# Substitutions in a minibinder against Tol-pal system-associated acyl-CoA thioesterase

The target was Tol-pal system-associated acyl-CoA thioesterase.

Target sequence: MSAGTPESGRWSGGAHHLPVRVYYEDTDFTGIVYYANYLKFFERGRTDALRTAGLSHAELLKADPPVGFAVRKVTVEYHAPARIDDALIVETRFASLTGVRMGIAQSITRDGVLLASAEVEAVCIDLDGRPKRLPAGLKDALGKMAGG

Starting binder: SNSVEVTLRAWGETATAEVKWEGNQLTEVELKVKDPRGEDVKASASLKQDGDIVTVDVERDGRKRSKTLDFTGLTQKRMAMFAALLVFAIALQ

Predicted starting complex, target first:
């Protein structure tokens, strides 16, 4: 069984913040170790950030041409472990938007203490998986949410 | 592109796993590990997929470990991501 999902994160200070509670399943799932759960938390942060900016998967499929994003590279730096019942904040910043690529910087904190950070490279793709230029309105949508 | 690359850095070590797929089948995994001095560690990984069941094998420093997971309901991209994560779990233990 999956752990519960928070409702929605909030945008402030140029970044999106998603509260995440660590549940027992996040620490007990056979074959998925602690490191792997951080990537799931980061993914939730990115997905919620895009959704709250009006860029959900469903909205991107309505674009002309229809597009989606594929994560090509994730680099994570671990600093300290999260534990059962921890209240975490996943912070997401859209650091660069160039051509077909979106660079995303993320962190996970507990009470302001950094537990992990990530750099994510995503590529805009069509339904066949081929790279496509970022949608024209994407920069504006993310800029408005980040207060840019 | 039908690939995903994940890099983890912890306790001075760095592990990078790249997983590739074609259609509905995971096809390749590459594992690279560097110790805290930045030197290559002898490590390798392999994948075997039977439908939604994926087995990940990792060998590091002469020790072999294997895990099998049921990925029913996941897209091929998510299967690749979780397979890479499993390689990390084994490689950085």
């Amino acid at each position: 069984m999956s752990a519960g999902t928070p409702e929605s994160g909030r945008w402030s200070g140029g970044a999106h913040h998603l509260p995440v509670r660590v549940y027992y399943e996040d620490t007990d799932f056979t074959g998925i170790v602690y490191y792997a759960n951080y990537l799931k938390f980061f993914e939730r942060g990115r997905t919620d950030a895009l959704r709250t900016a009006g860029l959900s998967h469903a909205e991107l499929l309505k674009a002309d041409p229809p597009v989606g994003f594929a994560v090509r590279k994730v680099t994570v730096e671990y600093h300290a472990p999260a534990r059962i019942d921890d209240a975490l904040i996943v912070e997401t910043r859209f650091a660069s938007l160039t051509g077909v690529r979106m660079g995303i910087a993320q962190s996970i904190t507990r009470d302001g203490v950094l537990l992990a950070s990530a750099e994510v490279e995503a590529v805009c793709i069509d339904l066949d998986g081929r790279p496509k230029r970022l949608p024209a309105g994407l920069k504006d949508a993310l800029g408005k949410m980040a207060g840019g | 592109s039908n690939s995903v690359e994940v890099t983890l850095r912890a306790w001075g070590e760095t592990a990078t796993a790249e997983v590739k797929w074609e259609g509905n089948q995971l096809t390749e995994v590459e594992l690279k590990v560097k110790d805290p001095r930045g030197e290559d560690v002898k490590a390798s990984a392999s994948l075997k997929q039977d439908g939604d069941i994926v087995t990940v094998d990792v060998e590091r420093d002469g020790r072999k470990r294997s895990k099998t997971l049921d990925f029913t309901g996941l897209t091929q991209k998510r299967m690749a991501m979780f397979a890479a994560l499993l390689v990390f779990a084994i490689a950085l233990q």

All structures and effects on binding described here were computed predictions, not laboratory measurements.

## 1. p.Lys77Asn

In the starting binder, the first reference, Lys77 of helix 1 rested against target Ala70. The p.Lys77Asn variant was predicted to be by far the stronger binder and became the reference.

Asn77 hydrogen-bonded to the backbone of target Val71, while binder Val6, Arg78 and Leu85 gained packing contacts. Removing a long, charged side chain from this nonpolar patch may have let the binder sit more snugly.

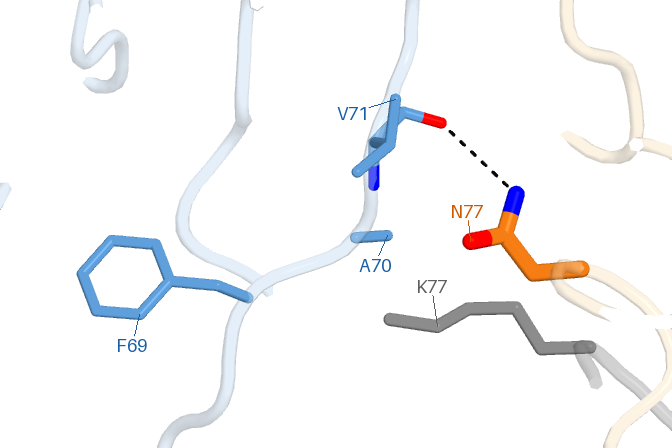
Close-up of p.Lys77Asn, with the old side chain gray, the new one orange, and target Phe69, Ala70 and Val71 blue. Only one of the repeated predictions is pictured each time, with dashes for its possible hydrogen bonds; some don't hold up in repeat predictions, and the text doesn't count them.

## 2. p.Arg9Lys + p.Leu86His

Binder Arg9, in strand 1, made backbone hydrogen bonds with target Val76 and Tyr78 and a salt bridge with target Glu77. In the binder's helix, Leu86 touched target Ile32. Under these substitutions, predicted affinity moved downward, and the reference stayed.

Lys9 kept the backbone bonds without the salt bridge, and His86 only grazed target Tyr34 and Ala36. Losing either the charge pair or the Ile32 contact could have contributed.

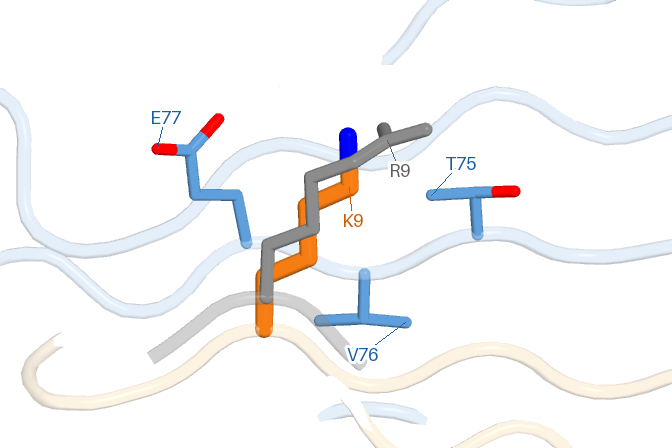
Close-up of p.Arg9Lys with target Thr75, Val76 and Glu77.

## 3. p.Trp11Arg + p.Leu86His

Binder Trp11, in a loop, lay against target Tyr78, and binder Leu86 against target Ile32. Introducing both substitutions decreased the modelled affinity, so neither was kept.

Arg11 hydrogen-bonded to target Tyr35, but His86 scarcely reached target Ala36. Binder positions 86 and 89 both lost target Ile32, a nonpolar contact that the new interactions perhaps could not replace.

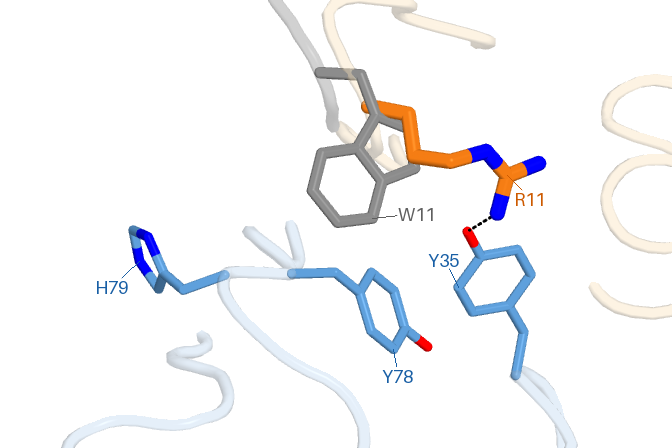
Close-up of p.Trp11Arg with target Tyr35, Tyr78 and His79.

## 4. p.Trp11Arg

Here binder Trp11, which touched target Tyr78, was replaced alone. The prediction was that p.Trp11Arg left binding about the same, and the reference stayed.

Arg11 found no lasting contact, so the tryptophan ring appeared dispensable. This pointed to His86 as the likelier liability in variant 3, at least in that sequence background.

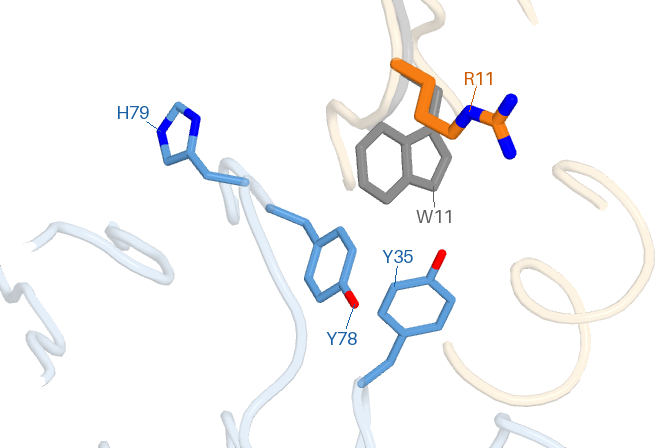
The single substitution p.Trp11Arg beside target Tyr35, Tyr78 and His79.

## 5. p.Leu8Val + p.Arg78Gln

Leu8 of the binder's strand contacted target Tyr35 and Val76, while Arg78 of its helix formed a salt bridge with target Glu43. When both substitutions entered the reference, predicted binding was weakened, and they were dropped.

Val8 touched target Tyr78 instead, and Gln78 held Glu43 by a hydrogen bond. Valine's shorter reach or glutamine's lack of charge could explain the decline.

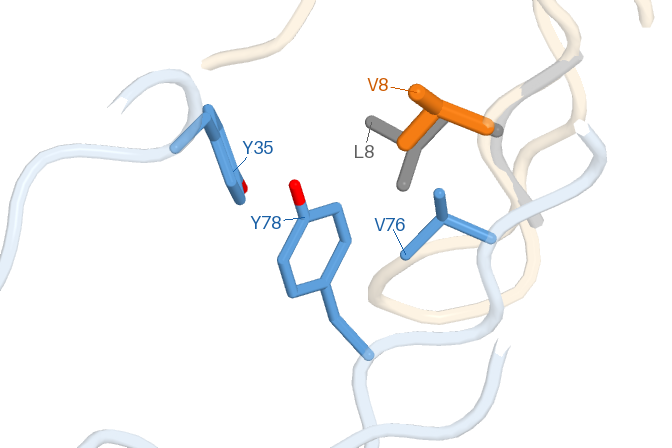
Close-up of p.Leu8Val with target Tyr35, Val76 and Tyr78.

## 6. p.Arg9Tyr + p.Met81Phe

Binder Arg9 paired its charge with target Glu77, and Met81, in the binder's helix, leaned on target Val71. Introducing the two aromatic residues gave a large decline in computed binding, and the reference stood.

Tyr9 kept the backbone bonds but lost the salt bridge. Phe81 still touched Val71, yet binder Val4 lost contact with target Val71 and Arg72. A rigid ring replacing flexible methionine may have crowded that region, although neither substitution was tested alone.

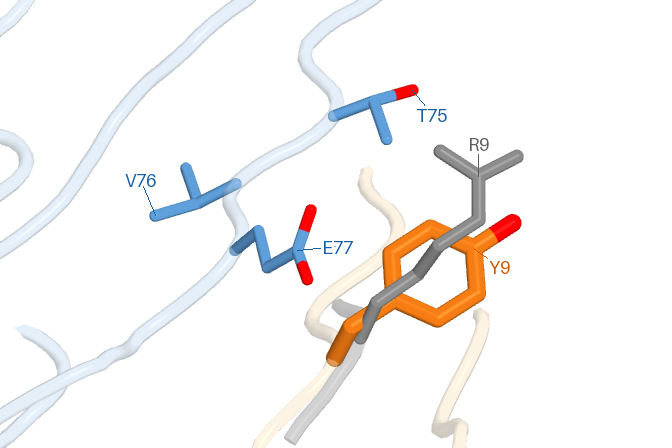
Close-up of p.Arg9Tyr with target Thr75, Val76 and Glu77.

## 7. p.Leu86Asp + p.Ala89Ile

In the binder's helix, Leu86 touched target Ile32, and Ala89 touched target Gly31 and Ile32. The variant built with both substitutions was predicted to be the weaker binder and was set aside.

Asp86 had no stable partner, and Ile89 lay against target Tyr35 instead. An unpaired charge near nonpolar surface, or extra bulk at position 89, may have been costly.

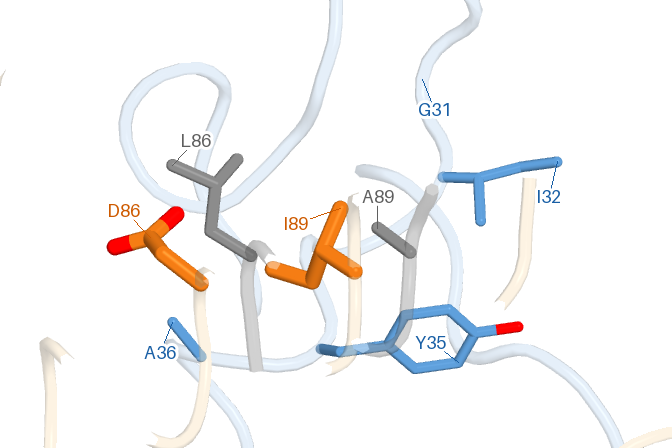
Close-up of p.Leu86Asp + p.Ala89Ile with target Gly31, Ile32, Tyr35 and Ala36.

## 8. p.Glu5Pro + p.Leu86Phe

Glu5 of the binder's strand made backbone hydrogen bonds with target Arg72 and Val74, and binder Leu86 met target Ile32. Under this pair, modelled affinity moved sharply downward, leaving the reference in place.

Pro5 touched target Lys73 and kept the Val74 bond but lost the one to Arg72. Proline has no backbone amide hydrogen to donate, so disrupted strand pairing was a plausible cause. Phe86, which traded target Ile32 for Ala36, may also have contributed.

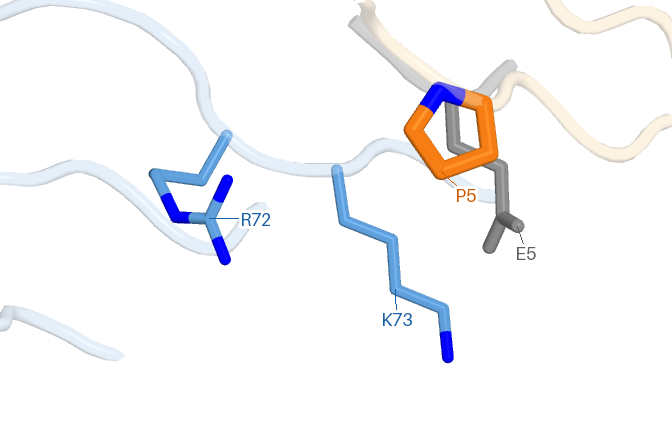
Close-up of p.Glu5Pro with target Arg72 and Lys73.

## 9. p.Val4Leu + p.Phe71Ile

Val4 of the binder's strand sat against target Val71 and Arg72, whereas Phe71, in a binder loop, had no persistent target contact. Introducing both substitutions left predicted affinity essentially unchanged, and neither was adopted.

Leu4 kept the same partners, and Ile71 still had none. Position 4 apparently had room for a slightly larger aliphatic group.

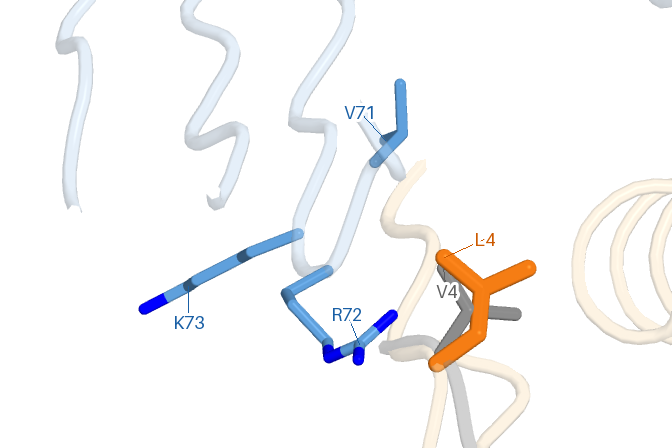
Close-up of p.Val4Leu with target Val71, Arg72 and Lys73.

## 10. p.Leu86His + p.Phe88Ala

Binder Leu86 contacted target Ile32, while Phe88, in the same helix, only brushed target Tyr35. The prediction was that this pair strengthened binding, and the variant became the reference.

His86 now packed against target Ala36, and Ala88 made no regular contact. Target Tyr35 gained binder Ala89 as a partner while losing binder Leu8 and Leu85. Since His86 had appeared in two poorer variants, removing the nearby ring may have let the helix settle in a way that suited histidine. Ala88 was never tested alone, however.

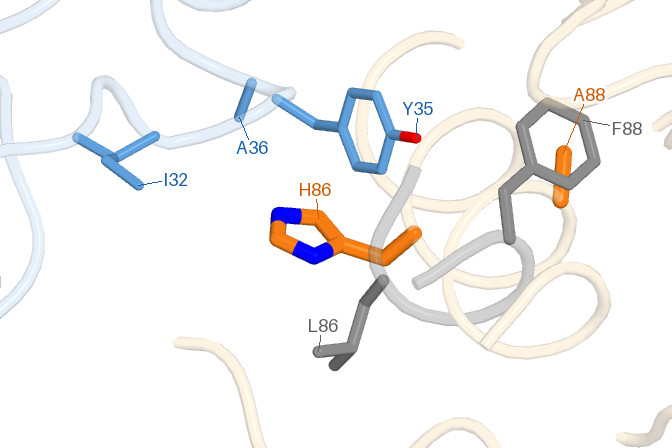
Close-up of p.Leu86His + p.Phe88Ala with target Ile32, Tyr35 and Ala36.

## 11. p.Arg9Lys + p.Leu74Tyr

In this reference, binder Arg9 kept its backbone pairing and touched target Glu77 without a salt bridge. Leu74, in a binder loop, had no consistent target partner. When both substitutions were introduced, computed binding improved, and both were carried forward.

Lys9 preserved those contacts and added target Thr75, while Tyr74 just reached target Lys40. With no salt bridge to lose, lysine may have cost less than in variant 2, but these small contact changes did not clearly explain the gain.

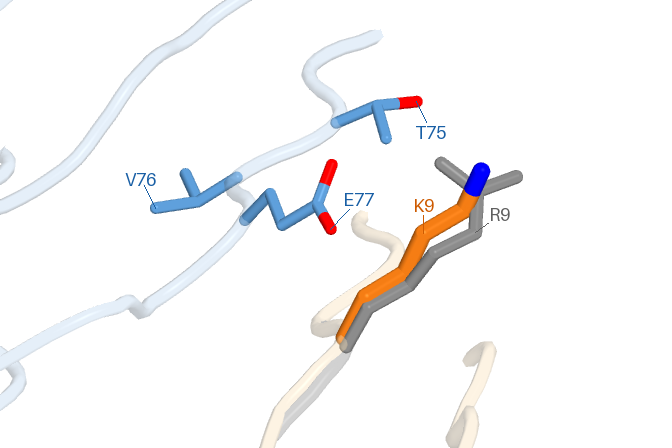
The p.Arg9Lys substitution beside target Thr75, Val76 and Glu77.

## 12. p.Trp11Arg + p.Leu85Ala

Binder Trp11 by now had no stable target contact, and Leu85, in the binder's helix, lay against target Ala36 and Leu39. Introducing this pair gave an improvement in predicted binding and a new reference.

Arg11 hydrogen-bonded to target Tyr35, and Ala85 retained only Ala36. Binder Ala10, Arg78 and His86 gained packing against target Tyr35, Glu43 and Ala36, respectively. A smaller residue at 85 may have let the helix approach more closely. Arg11 had been neutral alone, but in a different background, so the credit could not be divided.

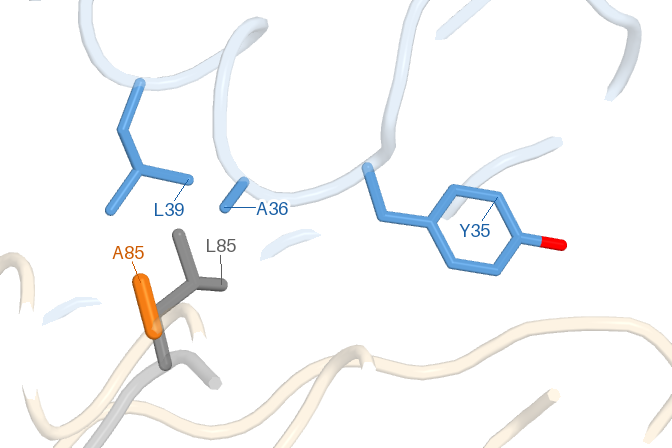
Close-up of p.Leu85Ala with target Tyr35, Ala36 and Leu39.

## 13. p.Ala10His + p.Ala89Ser

Ala10 of the binder's strand touched target Tyr35 and Tyr78, and binder Ala89 touched target Tyr34. The resulting variant was predicted to be neither stronger nor weaker and was not retained.

His10 added a hydrogen bond to target Tyr35, and Ser89 one to the backbone of target Ala36. Meanwhile, binder Arg11 and His86 lost theirs to target Tyr35 and Tyr34, so gains and losses probably cancelled.

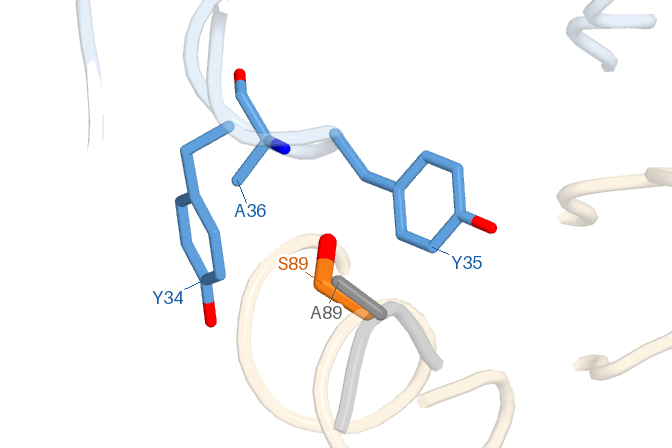
Close-up of p.Ala89Ser with target Tyr34, Tyr35 and Ala36.

## 14. p.Lys9Tyr + p.Asn77Phe

Binder Lys9 lay against target Glu77, while binder Asn77 touched target Ala70 and bonded to the backbone of target Val71. Under these substitutions, modelled affinity hardly moved, and the reference stayed.

Tyr9 kept lysine's contacts, making Phe81 the likelier culprit in variant 6. Phe77 lost the hydrogen bond but packed against target Ala70 and Ile125, suggesting that nonpolar contact could stand in for it.

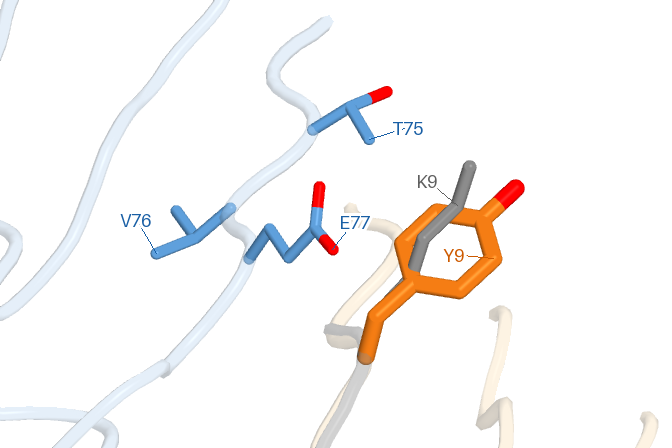
Close-up of p.Lys9Tyr with target Thr75, Val76 and Glu77.

## 15. p.Val4Leu + p.Glu5Asp

Binder Val4 touched target Val71 and Arg72, and binder Glu5 supplemented its backbone pairing with a salt bridge to target Lys73. Introducing both substitutions left computed affinity about the same, so the reference was retained.

Leu4 kept valine's partners. The shorter Asp5 lost Lys73 but held both backbone bonds, suggesting that strand pairing mattered more here than the salt bridge.

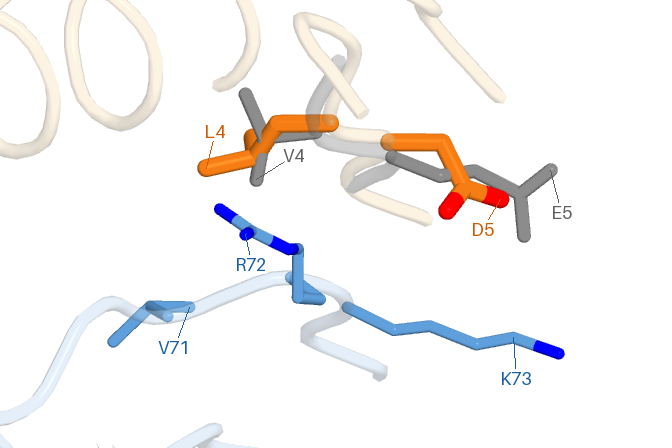
Close-up of p.Val4Leu + p.Glu5Asp with target Val71, Arg72 and Lys73.

## 16. p.Arg11Ile

Arg11, in the binder's loop, hydrogen-bonded to target Tyr35. The prediction was that p.Arg11Ile left binding essentially unchanged, and it was not kept.

Ile11 made no lasting target contact. The lost bond probably contributed little, as is common when water can satisfy the same groups.

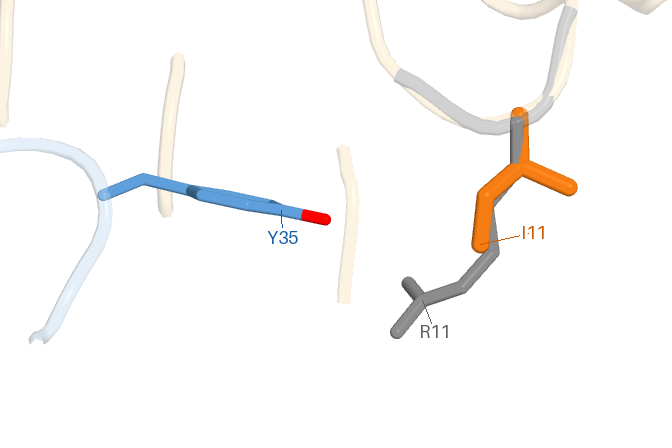
Close-up of p.Arg11Ile with target Tyr35.

## What the predictions favored

Variant 12 was the best design overall, with a confidently modelled interface and far better predicted binding than the start. It carried p.Arg9Lys + p.Trp11Arg + p.Leu74Tyr + p.Lys77Asn + p.Leu85Ala + p.Leu86His + p.Phe88Ala.

Final binder: SNSVEVTLKARGETATAEVKWEGNQLTEVELKVKDPRGEDVKASASLKQDGDIVTVDVERDGRKRSKTLDFTGYTQNRMAMFAAAHVAAIALQ

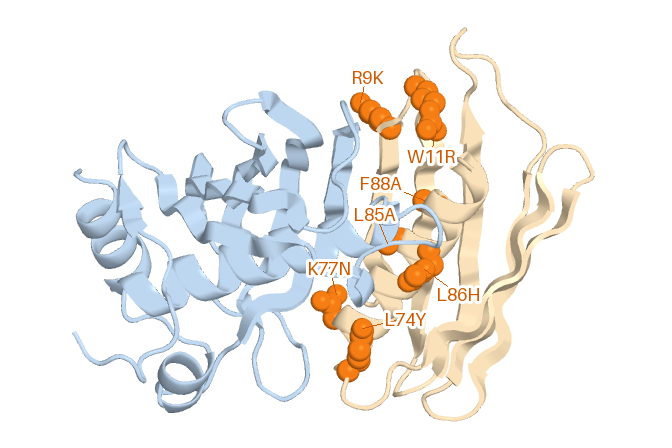
The final complex, with the target pale blue, the binder pale orange, and side chains differing from the start as orange spheres.

The predictions favored a binder strand whose positions 5, 7 and 9 paired through the backbone with the target strand from Arg72 to Tyr78, supported by aliphatic side chains at binder positions 4 and 8. Binder positions 9, 10 and 11 tolerated varied side chains in at least some backgrounds.

Along the binder's helix, they favored an uncharged residue at 77 beside target Ala70 and Val71, arginine at 78 facing target Glu43, and methionine at 81 and phenylalanine at 82 against target Leu39. Near target Tyr34 to Ala36, they favored small residues at binder positions 85, 88 and 89, with histidine at 86 only when Ala88 accompanied it.

The predictions argued most against proline at binder position 5 and phenylalanine at 81, and also against valine at 8, glutamine at 78, aspartate at 86 and isoleucine at 89, though each was tested only as one of a pair.